# A minibinder against a ribonuclease III domain-containing protein

The target was a ribonuclease III domain-containing protein from [Mycoplasma] cavipharyngis.

Target sequence: MNVTQKLRNFLNNLGLHHPNNLNYYLQAITHSSYTNEINSNYPSYDRLEFLGDDLVKKIISEHLFRLPNNLSEGDMSENMNKLIQESLIAKFAREIKLDQQILVGKSIQSLSYKTLSHCFKALIAAIYLDQKGEDFVRELINKTLLTRI

Starting binder sequence: MSEAQKRAVKSATKAGKNANLALVDAIELTDDPEYRKAVRKYINKHYTFMKKFKGSPEDVKKLRALVKEIMALVKEVEEYDAAAAAASGKPQ

Folding the sequences together gives this model.
Amino acid sequence: MNVTQKLRNFLNNLGLHHPNNLNYYLQAITHSSYTNEINSNYPSYDRLEFLGDDLVKKIISEHLFRLPNNLSEGDMSENMNKLIQESLIAKFAREIKLDQQILVGKSIQSLSYKTLSHCFKALIAAIYLDQKGEDFVRELINKTLLTRI
Amino acid sequence: MSEAQKRAVKSATKAGKNANLALVDAIELTDDPEYRKAVRKYINKHYTFMKKFKGSPEDVKKLRALVKEIMALVKEVEEYDAAAAAASGKPQ
């Protein structure tokens, strides 16, 4: 099964049945060790992760603000910090099987919490750009990170 | 830009996006060093070209020519890999 078909299957299993541009997702699963190994200018997930970090925080902030228990700013900050920990995000990356999709250089023996966390955020950005909105992003974050509150 | 040119840009860039996916599938398909070198060259060429892409009629013509070259290489890689697998008895 080639990279493109594996990626389509992964997205379908997430419930994303109508991807518009698979290149967003291909970029999201590309670690810099992979692009370095093939000596390519192809972009890694780094820029997508930058965008995805903001999207995750924005969606979590909105959720915490709308909770009926009227959390203080301090409580919101404390919950945010717990929810964005790399180890927690990496746990959910593995649960959705994102770890099985990441393109890494052949020398990479295991995936760090940082790599998994960054790839998850890059996936969030890819979904946002491809689907042109936050609807599926919210659904995914609700099913993963926000289950911890 | 005219509506006809907007449609031409959309069609050509879609073909380019599909060609990029095909290049990644091709580089993962073959261990042949010359084919890997050729595929890598086109991945880089397409990426570099798209950074400069402005959607002019000339850009669209160049993109379609590049896509044609890419898809010809991808086909050649696929045929070579299939022939090598058949000769070795290894499954595809």
């Amino acid at each position: 099964m080639n990279v493109t078909q594996k990626l389509r299957n992964f997205l379908n299993n997430l419930g994303l049945h109508h991807p518009n541009n698979l290149n967003y997702y291909l970029q999201a699963i590309t670690h810099s060790s992979y692009t370095n190994e093939i000596n390519s200018n192809y972009p890694s997930y780094d820029r997508l992760e930058f965008l995805g970090d903001d999207l995750v925080k924005k969606i979590i902030s909105e959720h915490l603000f709308r909770l009926p228990n009227n959390l203080s700013e301090g409580d919101m900050s404390e919950n945010m910090n717990k929810l964005i920990q790399e180890s927690l995000i990496a746990k959910f990356a593995r649960e959705i099987k994102l770890d099985q999709q990441i393109l890494v250089g052949k020398s990479i023996q295991s995936l760090s919490y940082k790599t998994l966390s960054h790839c998850f955020k890059a996936l969030i950005a890819a979904i946002y750009l491809d689907q042109k909105g936050e609807d599926f992003v919210r659904e995914l974050i609700n099913k993963t990170l926000l289950t911890r509150i | 830009m005219s509506e006809a040119q907007k449609r031409a840009v959309k069609s050509a860039t879609k073909a380019g996006k599909n060609a990029n996916l095909a290049l990644v599938d091709a580089i993962e398909l073959t261990d042949d060093p010359e084919y890997r070198k050729a595929v890598r060259k086109y991945i880089n060429k397409h990426y570099t070209f798209m950074k400069k892409f402005k959607g002019s009629p000339e850009d669209v013509k160049k993109l379609r020519a590049l896509v044609k070259e890419i898809m010809a290489l991808v086909k050649e890689v696929e045929e070579y890999d299939a022939a090598a697998a058949a000769a070795s008895g290894k499954p595809q």

None of these binders was made or assayed, and every structure and effect on binding described here is a computed prediction.

## The binder's first helix

The first mutant carried E28K. In the starting design, which served as the initial baseline, binder Glu28 lay against target Val3 and Tyr34 and hydrogen-bonded to the tyrosine. The mutant was predicted to be a weaker binder than the baseline. It could not be placed reliably on the target, so its contacts were unknown. Lysine reverses the charge and cannot accept a hydrogen bond from a tyrosine hydroxyl, which may explain the loss.

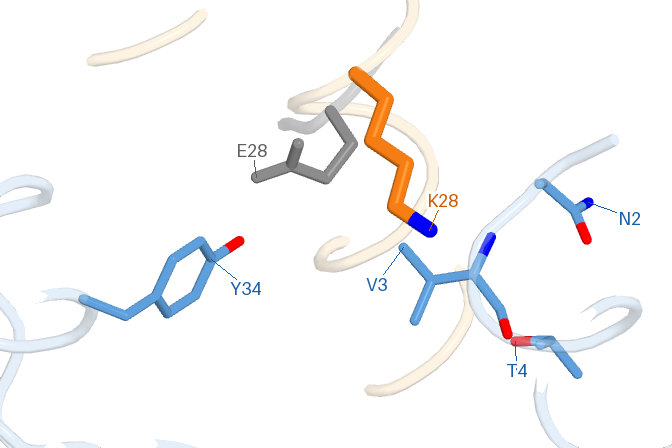
E28K, laid onto the earlier design's pose, near target Val3 and Tyr34, with the old side chain gray, the new one orange and target residues blue. Each close-up shows one of several predicted models, with close polar atoms joined by dashes; the text follows the consensus of the predictions, so the two can differ.

The next mutant combined K10R and K17N. Binder Lys10 had no persistent contact with the target, while Lys17 touched target Asn21 and made a backbone hydrogen bond to Asn23. Together the substitutions pushed predicted binding upward, and this mutant became the baseline. Arg10 also stayed clear of the target, and Asn17 reproduced the lysine's contacts. The contacts thus offered no explanation, and neither substitution could be credited alone.

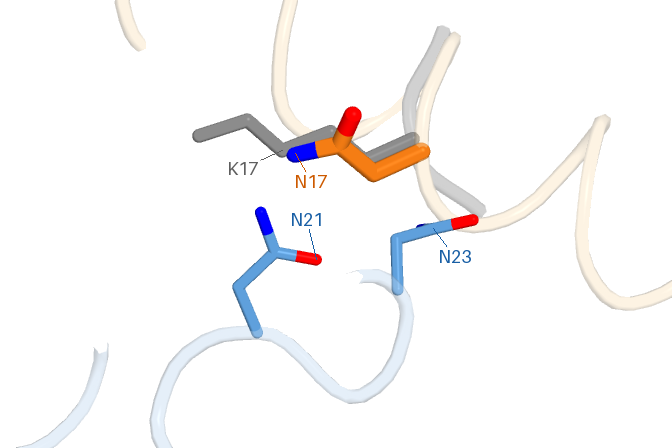
K17N beside target Asn21 and Asn23.

I27E replaced a binder isoleucine that rested on target Ile38. The computed verdict was that it destabilized binding. No trustworthy bound arrangement emerged. A carboxylate is costly to strip of water and gains little from a hydrocarbon neighbor, so it probably suited this site poorly.

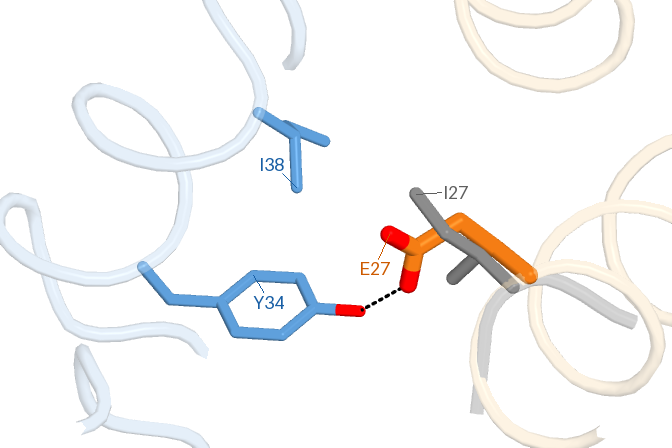
I27E with target Tyr34 and Ile38.

N17Q lengthened binder Asn17, which touched target Asn21 and made the backbone hydrogen bond to Asn23. The substitution left the predicted interaction essentially alone, and the baseline kept its asparagine. Gln17 preserved both contacts, and binder Lys14 gained a hydrogen bond to the backbone of target Asn20, without evident benefit. A bond made through the backbone can survive a change of side chain, which may account for the tolerance.

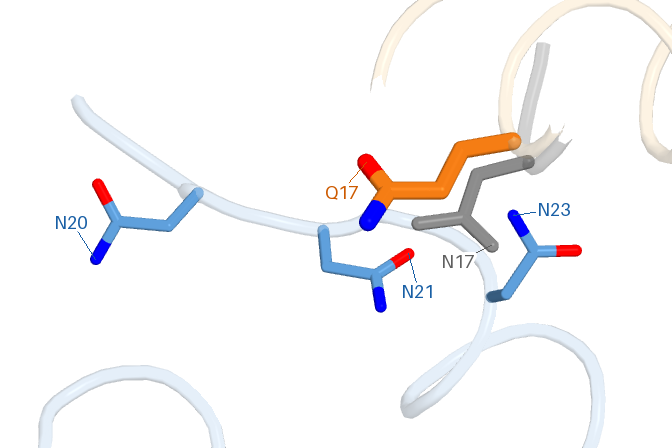
N17Q near target Asn20, Asn21 and Asn23.

I27A shortened binder Ile27, the neighbor of target Ile38, to a methyl side chain. The mutant was expected to bind less readily and was set aside. Ala27 no longer reached Ile38 and only grazed target Tyr34. Together with the glutamate result, this suggested that the site needed both nonpolar character and enough bulk to meet the target.

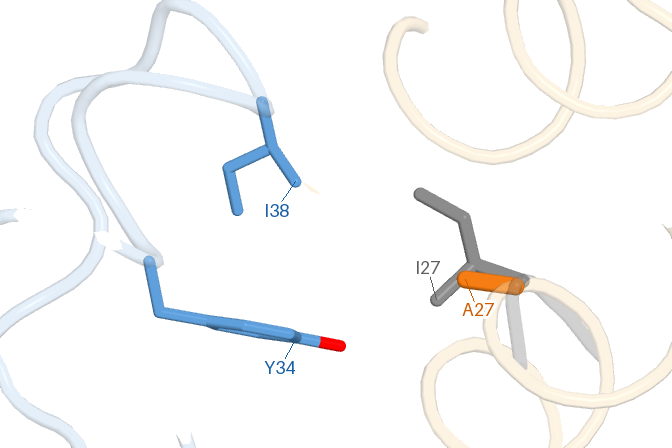
I27A alongside target Tyr34 and Ile38.

D25Y altered binder Asp25, which lay against target Asn2 and hydrogen-bonded to Asn2, Thr4 and the backbone of Val3 and Thr4. This mutant was a far weaker predicted binder than the baseline, and its position on the target was uncertain. Val3 and Thr4 sit at the start of a target helix, where backbone NH groups lack their usual partners. A compact carboxylate can cap such a helix end, and a bulky tyrosine presumably could not.

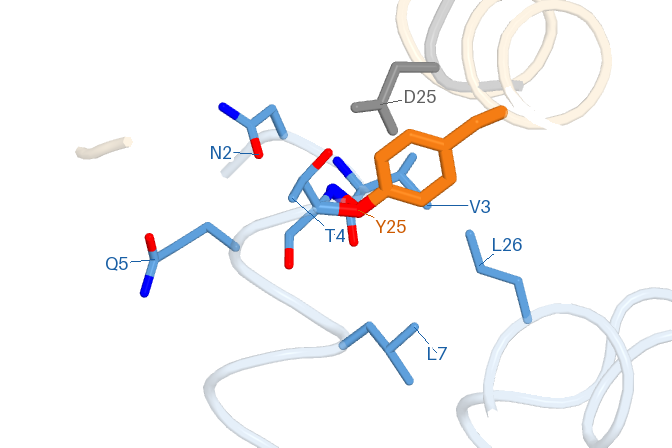
D25Y among target Asn2, Val3, Thr4, Gln5, Leu7 and Leu26.

N17D placed a negative charge at binder Asn17, still in contact with target Asn21 and Asn23. Predicted binding moved neither up nor down to any real extent, and Asn17 stayed. Asp17 retained the existing contacts and added a hydrogen bond to target Asn21. An exposed hydrogen bond often does little more than replace one with water, which could explain why asparagine, glutamine and aspartate performed alike.

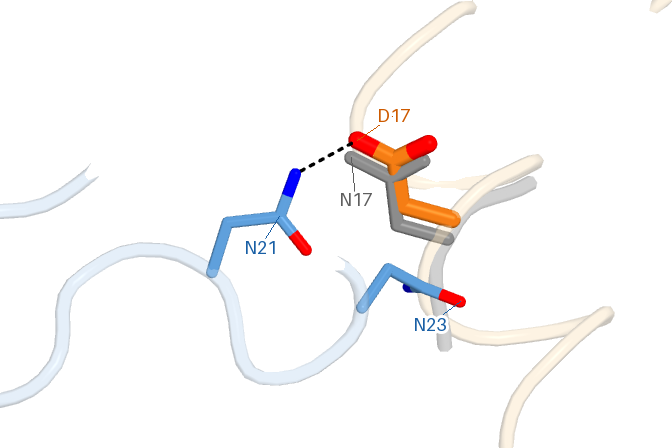
N17D next to target Asn21 and Asn23.

I27L exchanged binder Ile27, which contacted target Ile38, for its isomer. The substitution was computed to stabilize binding and entered the baseline. Leu27 settled against target Tyr34, and binder Asn20 gained a hydrogen bond to target Tyr42. Leucine supplied the nonpolar bulk that glutamate and alanine lacked. Its branch point, one carbon farther from the backbone than isoleucine's, may have fitted the aromatic ring better, and it is also generally more favorable in a helix.

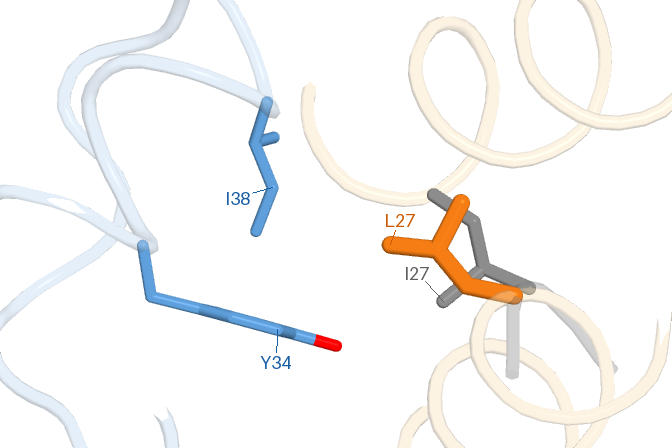
I27L with target Tyr34 and Ile38.

## Both helices along the target stretch from Tyr34 to Pro43

R40V lay in the binder's second helix, where Arg40 leaned on target Ile38 and hydrogen-bonded to the backbone of Glu37. The substitution strengthened the predicted interaction and was carried forward. Val40 touched target Ile38 and Ser40, giving up the bond to Glu37. Binder Asn20 also lost its bond to target Tyr42, and binder Leu21 its contact with target Asn23. That the mutant improved despite these losses suggested that a compact nonpolar group served better beside Ile38 than a long, flexible, charged one.

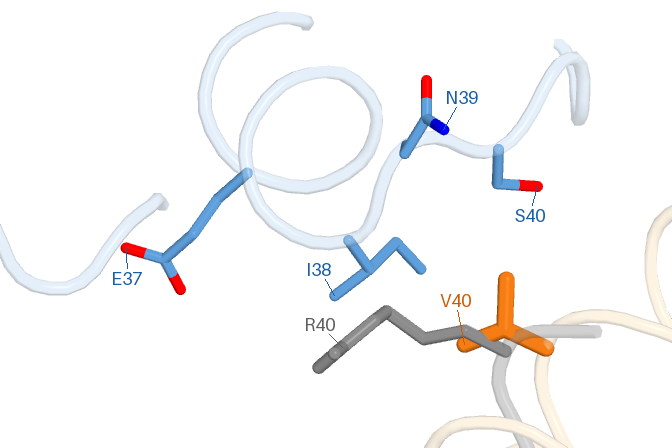
R40V beside target Glu37, Ile38, Asn39 and Ser40.

E28W put a large aromatic ring in place of binder Glu28, which still touched target Val3 and hydrogen-bonded to Tyr34. The resulting binder was predicted to engage the target far less readily and was dropped. Trp28 reached Val3 but lost Tyr34 altogether. Farther along the helix, binder Asn17 no longer rested against target Asn23, and binder Leu21 traded target Leu26 for Asn23. Added surface apparently could not replace a well-placed hydrogen bond acceptor.

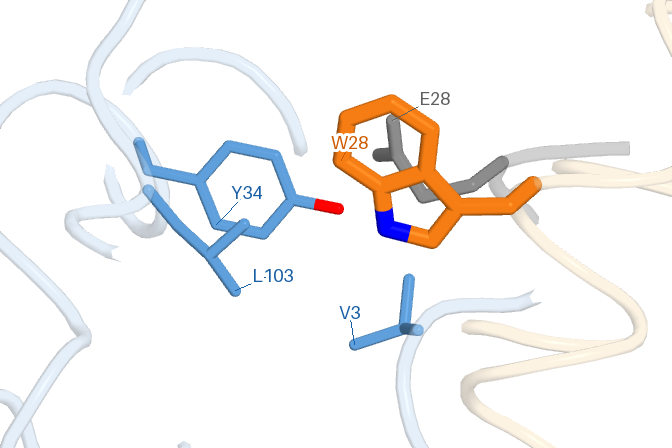
E28W near target Val3, Tyr34 and Leu103.

E28K was then tried in the current baseline, again replacing the binder glutamate that spanned target Val3 and Tyr34. The mutant was computed to be a far weaker binder, and Glu28 remained. This time the contacts could be read: Lys28 touched Val3 but neither contacted Tyr34 nor bonded to it. Lysine and tryptophan, though very different, lost the same partner, which pointed to the glutamate's interaction with Tyr34 as the important feature.

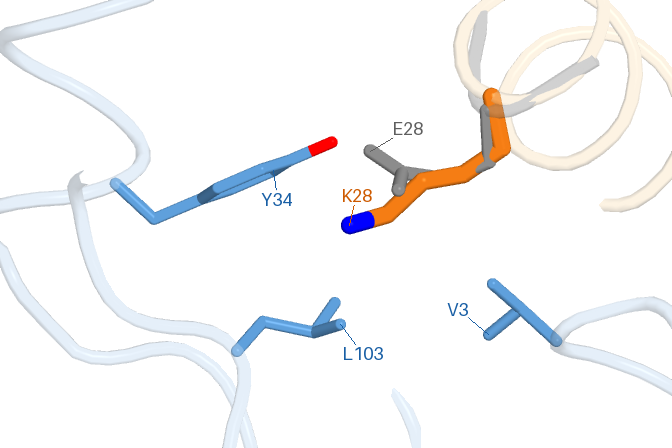
E28K near target Val3, Tyr34 and Leu103.

R36K and Y47K were introduced together in the second helix. Binder Arg36 only brushed target Ile38, whereas Tyr47 lay across the target loop residues Asn41, Tyr42 and Pro43. The pair drove predicted binding sharply downward and was not kept. Lys36 made no lasting contact, and Lys47 retained Asn41 and Pro43 but lost Tyr42. Binder Asn17 stopped resting against target Asn23 as Leu21 gained that contact, and binder Val24 left target Val3. Removing a ring that lay against tyrosine and proline was a plausible cause, but the two substitutions were never separated.

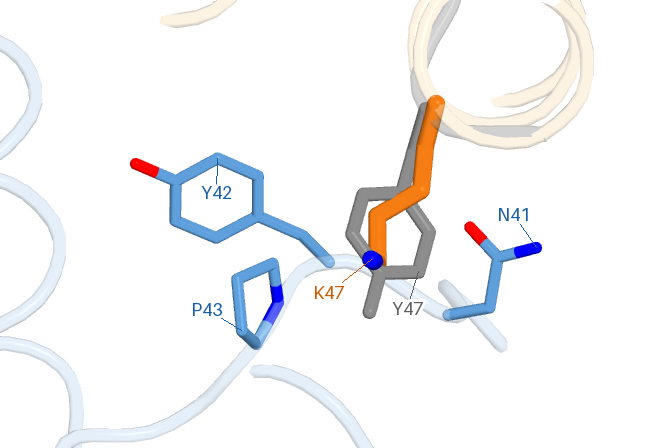
Y47K against target Asn41, Tyr42 and Pro43.

N44D changed binder Asn44, which touched target Ser40 and Asn41 and hydrogen-bonded to Ser40 and the backbone of Asn41. The prediction classed it as stabilizing, and it joined the baseline. Asp44 made the same contacts, so these alone did not explain the gain. Possibly the carboxylate, similar in shape to the amide but charged, accepted stronger hydrogen bonds from the loop.

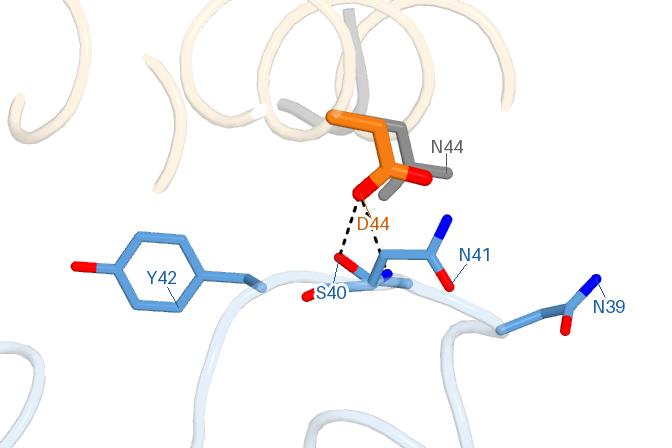
N44D beside target Asn39, Ser40, Asn41 and Tyr42.

## The first helix near target Thr4 and Leu26

D25Y was revisited in this background, where binder Asp25 touched target Asn2 and bonded to Thr4 and the backbone of Val3 and Thr4. The substitution greatly weakened the predicted interaction, and the aspartate was retained. Tyr25 still touched Asn2 but made none of the hydrogen bonds, and binder Glu28 no longer lay against target Tyr34. This supported the inference that the aspartate anchored the binder by capping the target helix.

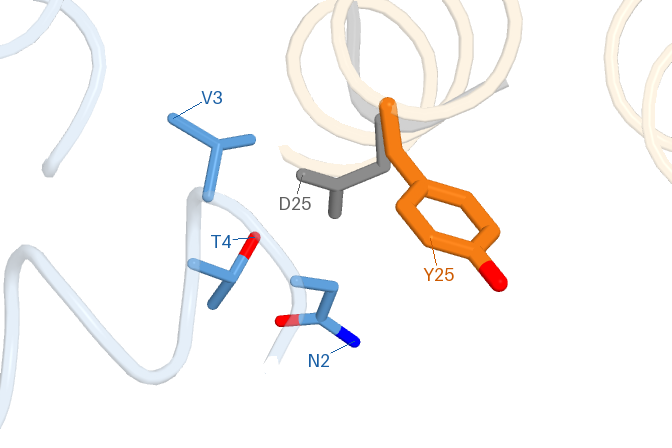
D25Y at target Asn2, Val3 and Thr4.

L21V trimmed binder Leu21, which nestled against target Leu22 and Leu26. The mutant was modelled as binding far less readily, leaving the baseline unchanged. Val21 kept Leu22 and met target Thr4, but lost Leu26. Valine is shorter and branches next to the backbone, so it probably could not span the two leucines. Nonpolar character alone was evidently insufficient.

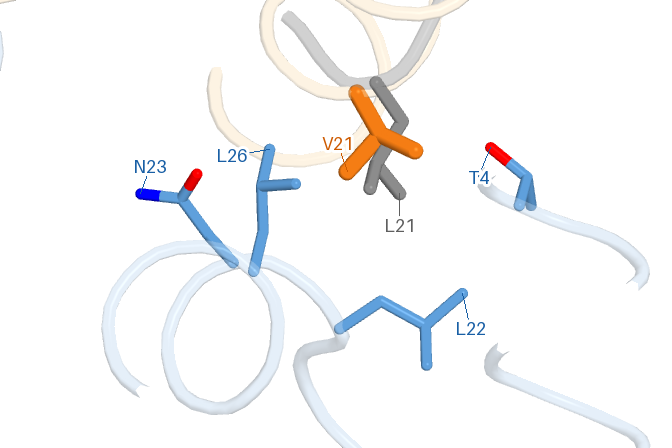
L21V among target Thr4, Leu22, Asn23 and Leu26.

V24F enlarged binder Val24, which touched target Val3 and Leu26. This mutant was a stronger predicted binder and became the baseline. Phe24 gave up Val3, kept Leu26 and reached target Tyr34, Tyr42 and Leu103. The ring appeared to occupy a hollow lined with aliphatic and aromatic side chains that valine had left partly empty.

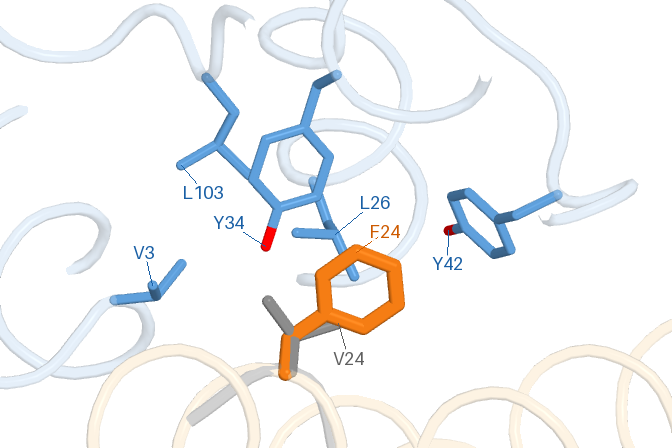
V24F surrounded by target Val3, Leu26, Tyr34, Tyr42 and Leu103.

N20L replaced binder Asn20, which hydrogen-bonded to target Asn23. Predicted binding stayed about where it was, and the substitution was not adopted. Leu20 exchanged that bond for contacts with target Leu26 and Tyr42. Binder Asn17 gained a further hydrogen bond to target Asn23, while binder Tyr47 lost contact with target Tyr42. The gains and losses seemed to cancel.

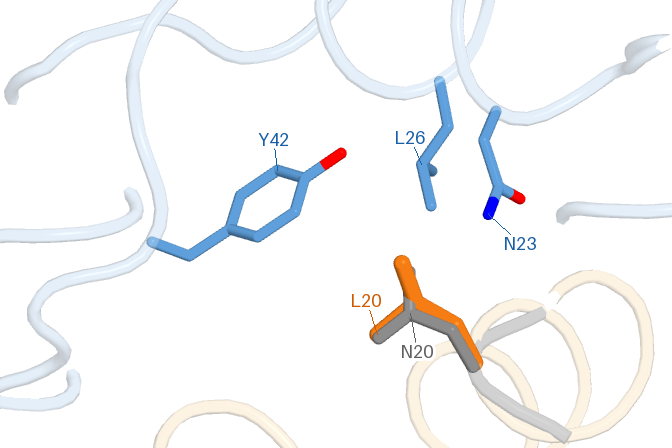
N20L near target Asn23, Leu26 and Tyr42.

## The interface as a whole

The best design was the baseline established by V24F, which also carried K10R, K17N, I27L, R40V and N44D. It was predicted to bind far better than the starting design, with a confidently modelled interface.

Final binder sequence: MSEAQKRAVRSATKAGNNANLALFDALELTDDPEYRKAVVKYIDKHYTFMKKFKGSPEDVKKLRALVKEIMALVKEVEEYDAAAAAASGKPQ

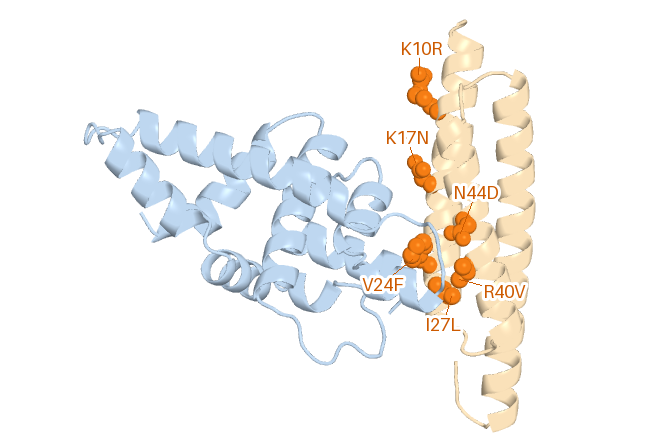
The final complex, with the target pale blue, the binder pale orange and the side chains that differ from the start shown as orange spheres.

The predictions favored a nonpolar center with closely matched shapes. Binder Leu21 spanned target Leu22 and Leu26, and Phe24 lay among target Leu26, Tyr34, Tyr42 and Leu103. In the final model, binder Leu27 touched both Tyr34 and Ile38 of the target, and compact Val40 adjoined target Ile38 and Ser40. Shortening position 21 or 27, or placing a negative charge at 27, was disfavored.

Around this center, the predictions favored carboxylates facing hydrogen bond donors: binder Asp25 at the target helix beginning with Val3 and Thr4, Glu28 at target Tyr34, and Asp44 at target Ser40 and Asn41. Tyrosine at 25 and lysine or tryptophan at 28 were the substitutions to avoid. Keeping binder Tyr47 against the target's Asn41 to Pro43 loop also looked prudent, although that evidence came from a double mutant. Binder positions 17 and 20 were more permissive, accepting asparagine, glutamine or aspartate at 17 and asparagine or leucine at 20 with little change in predicted binding.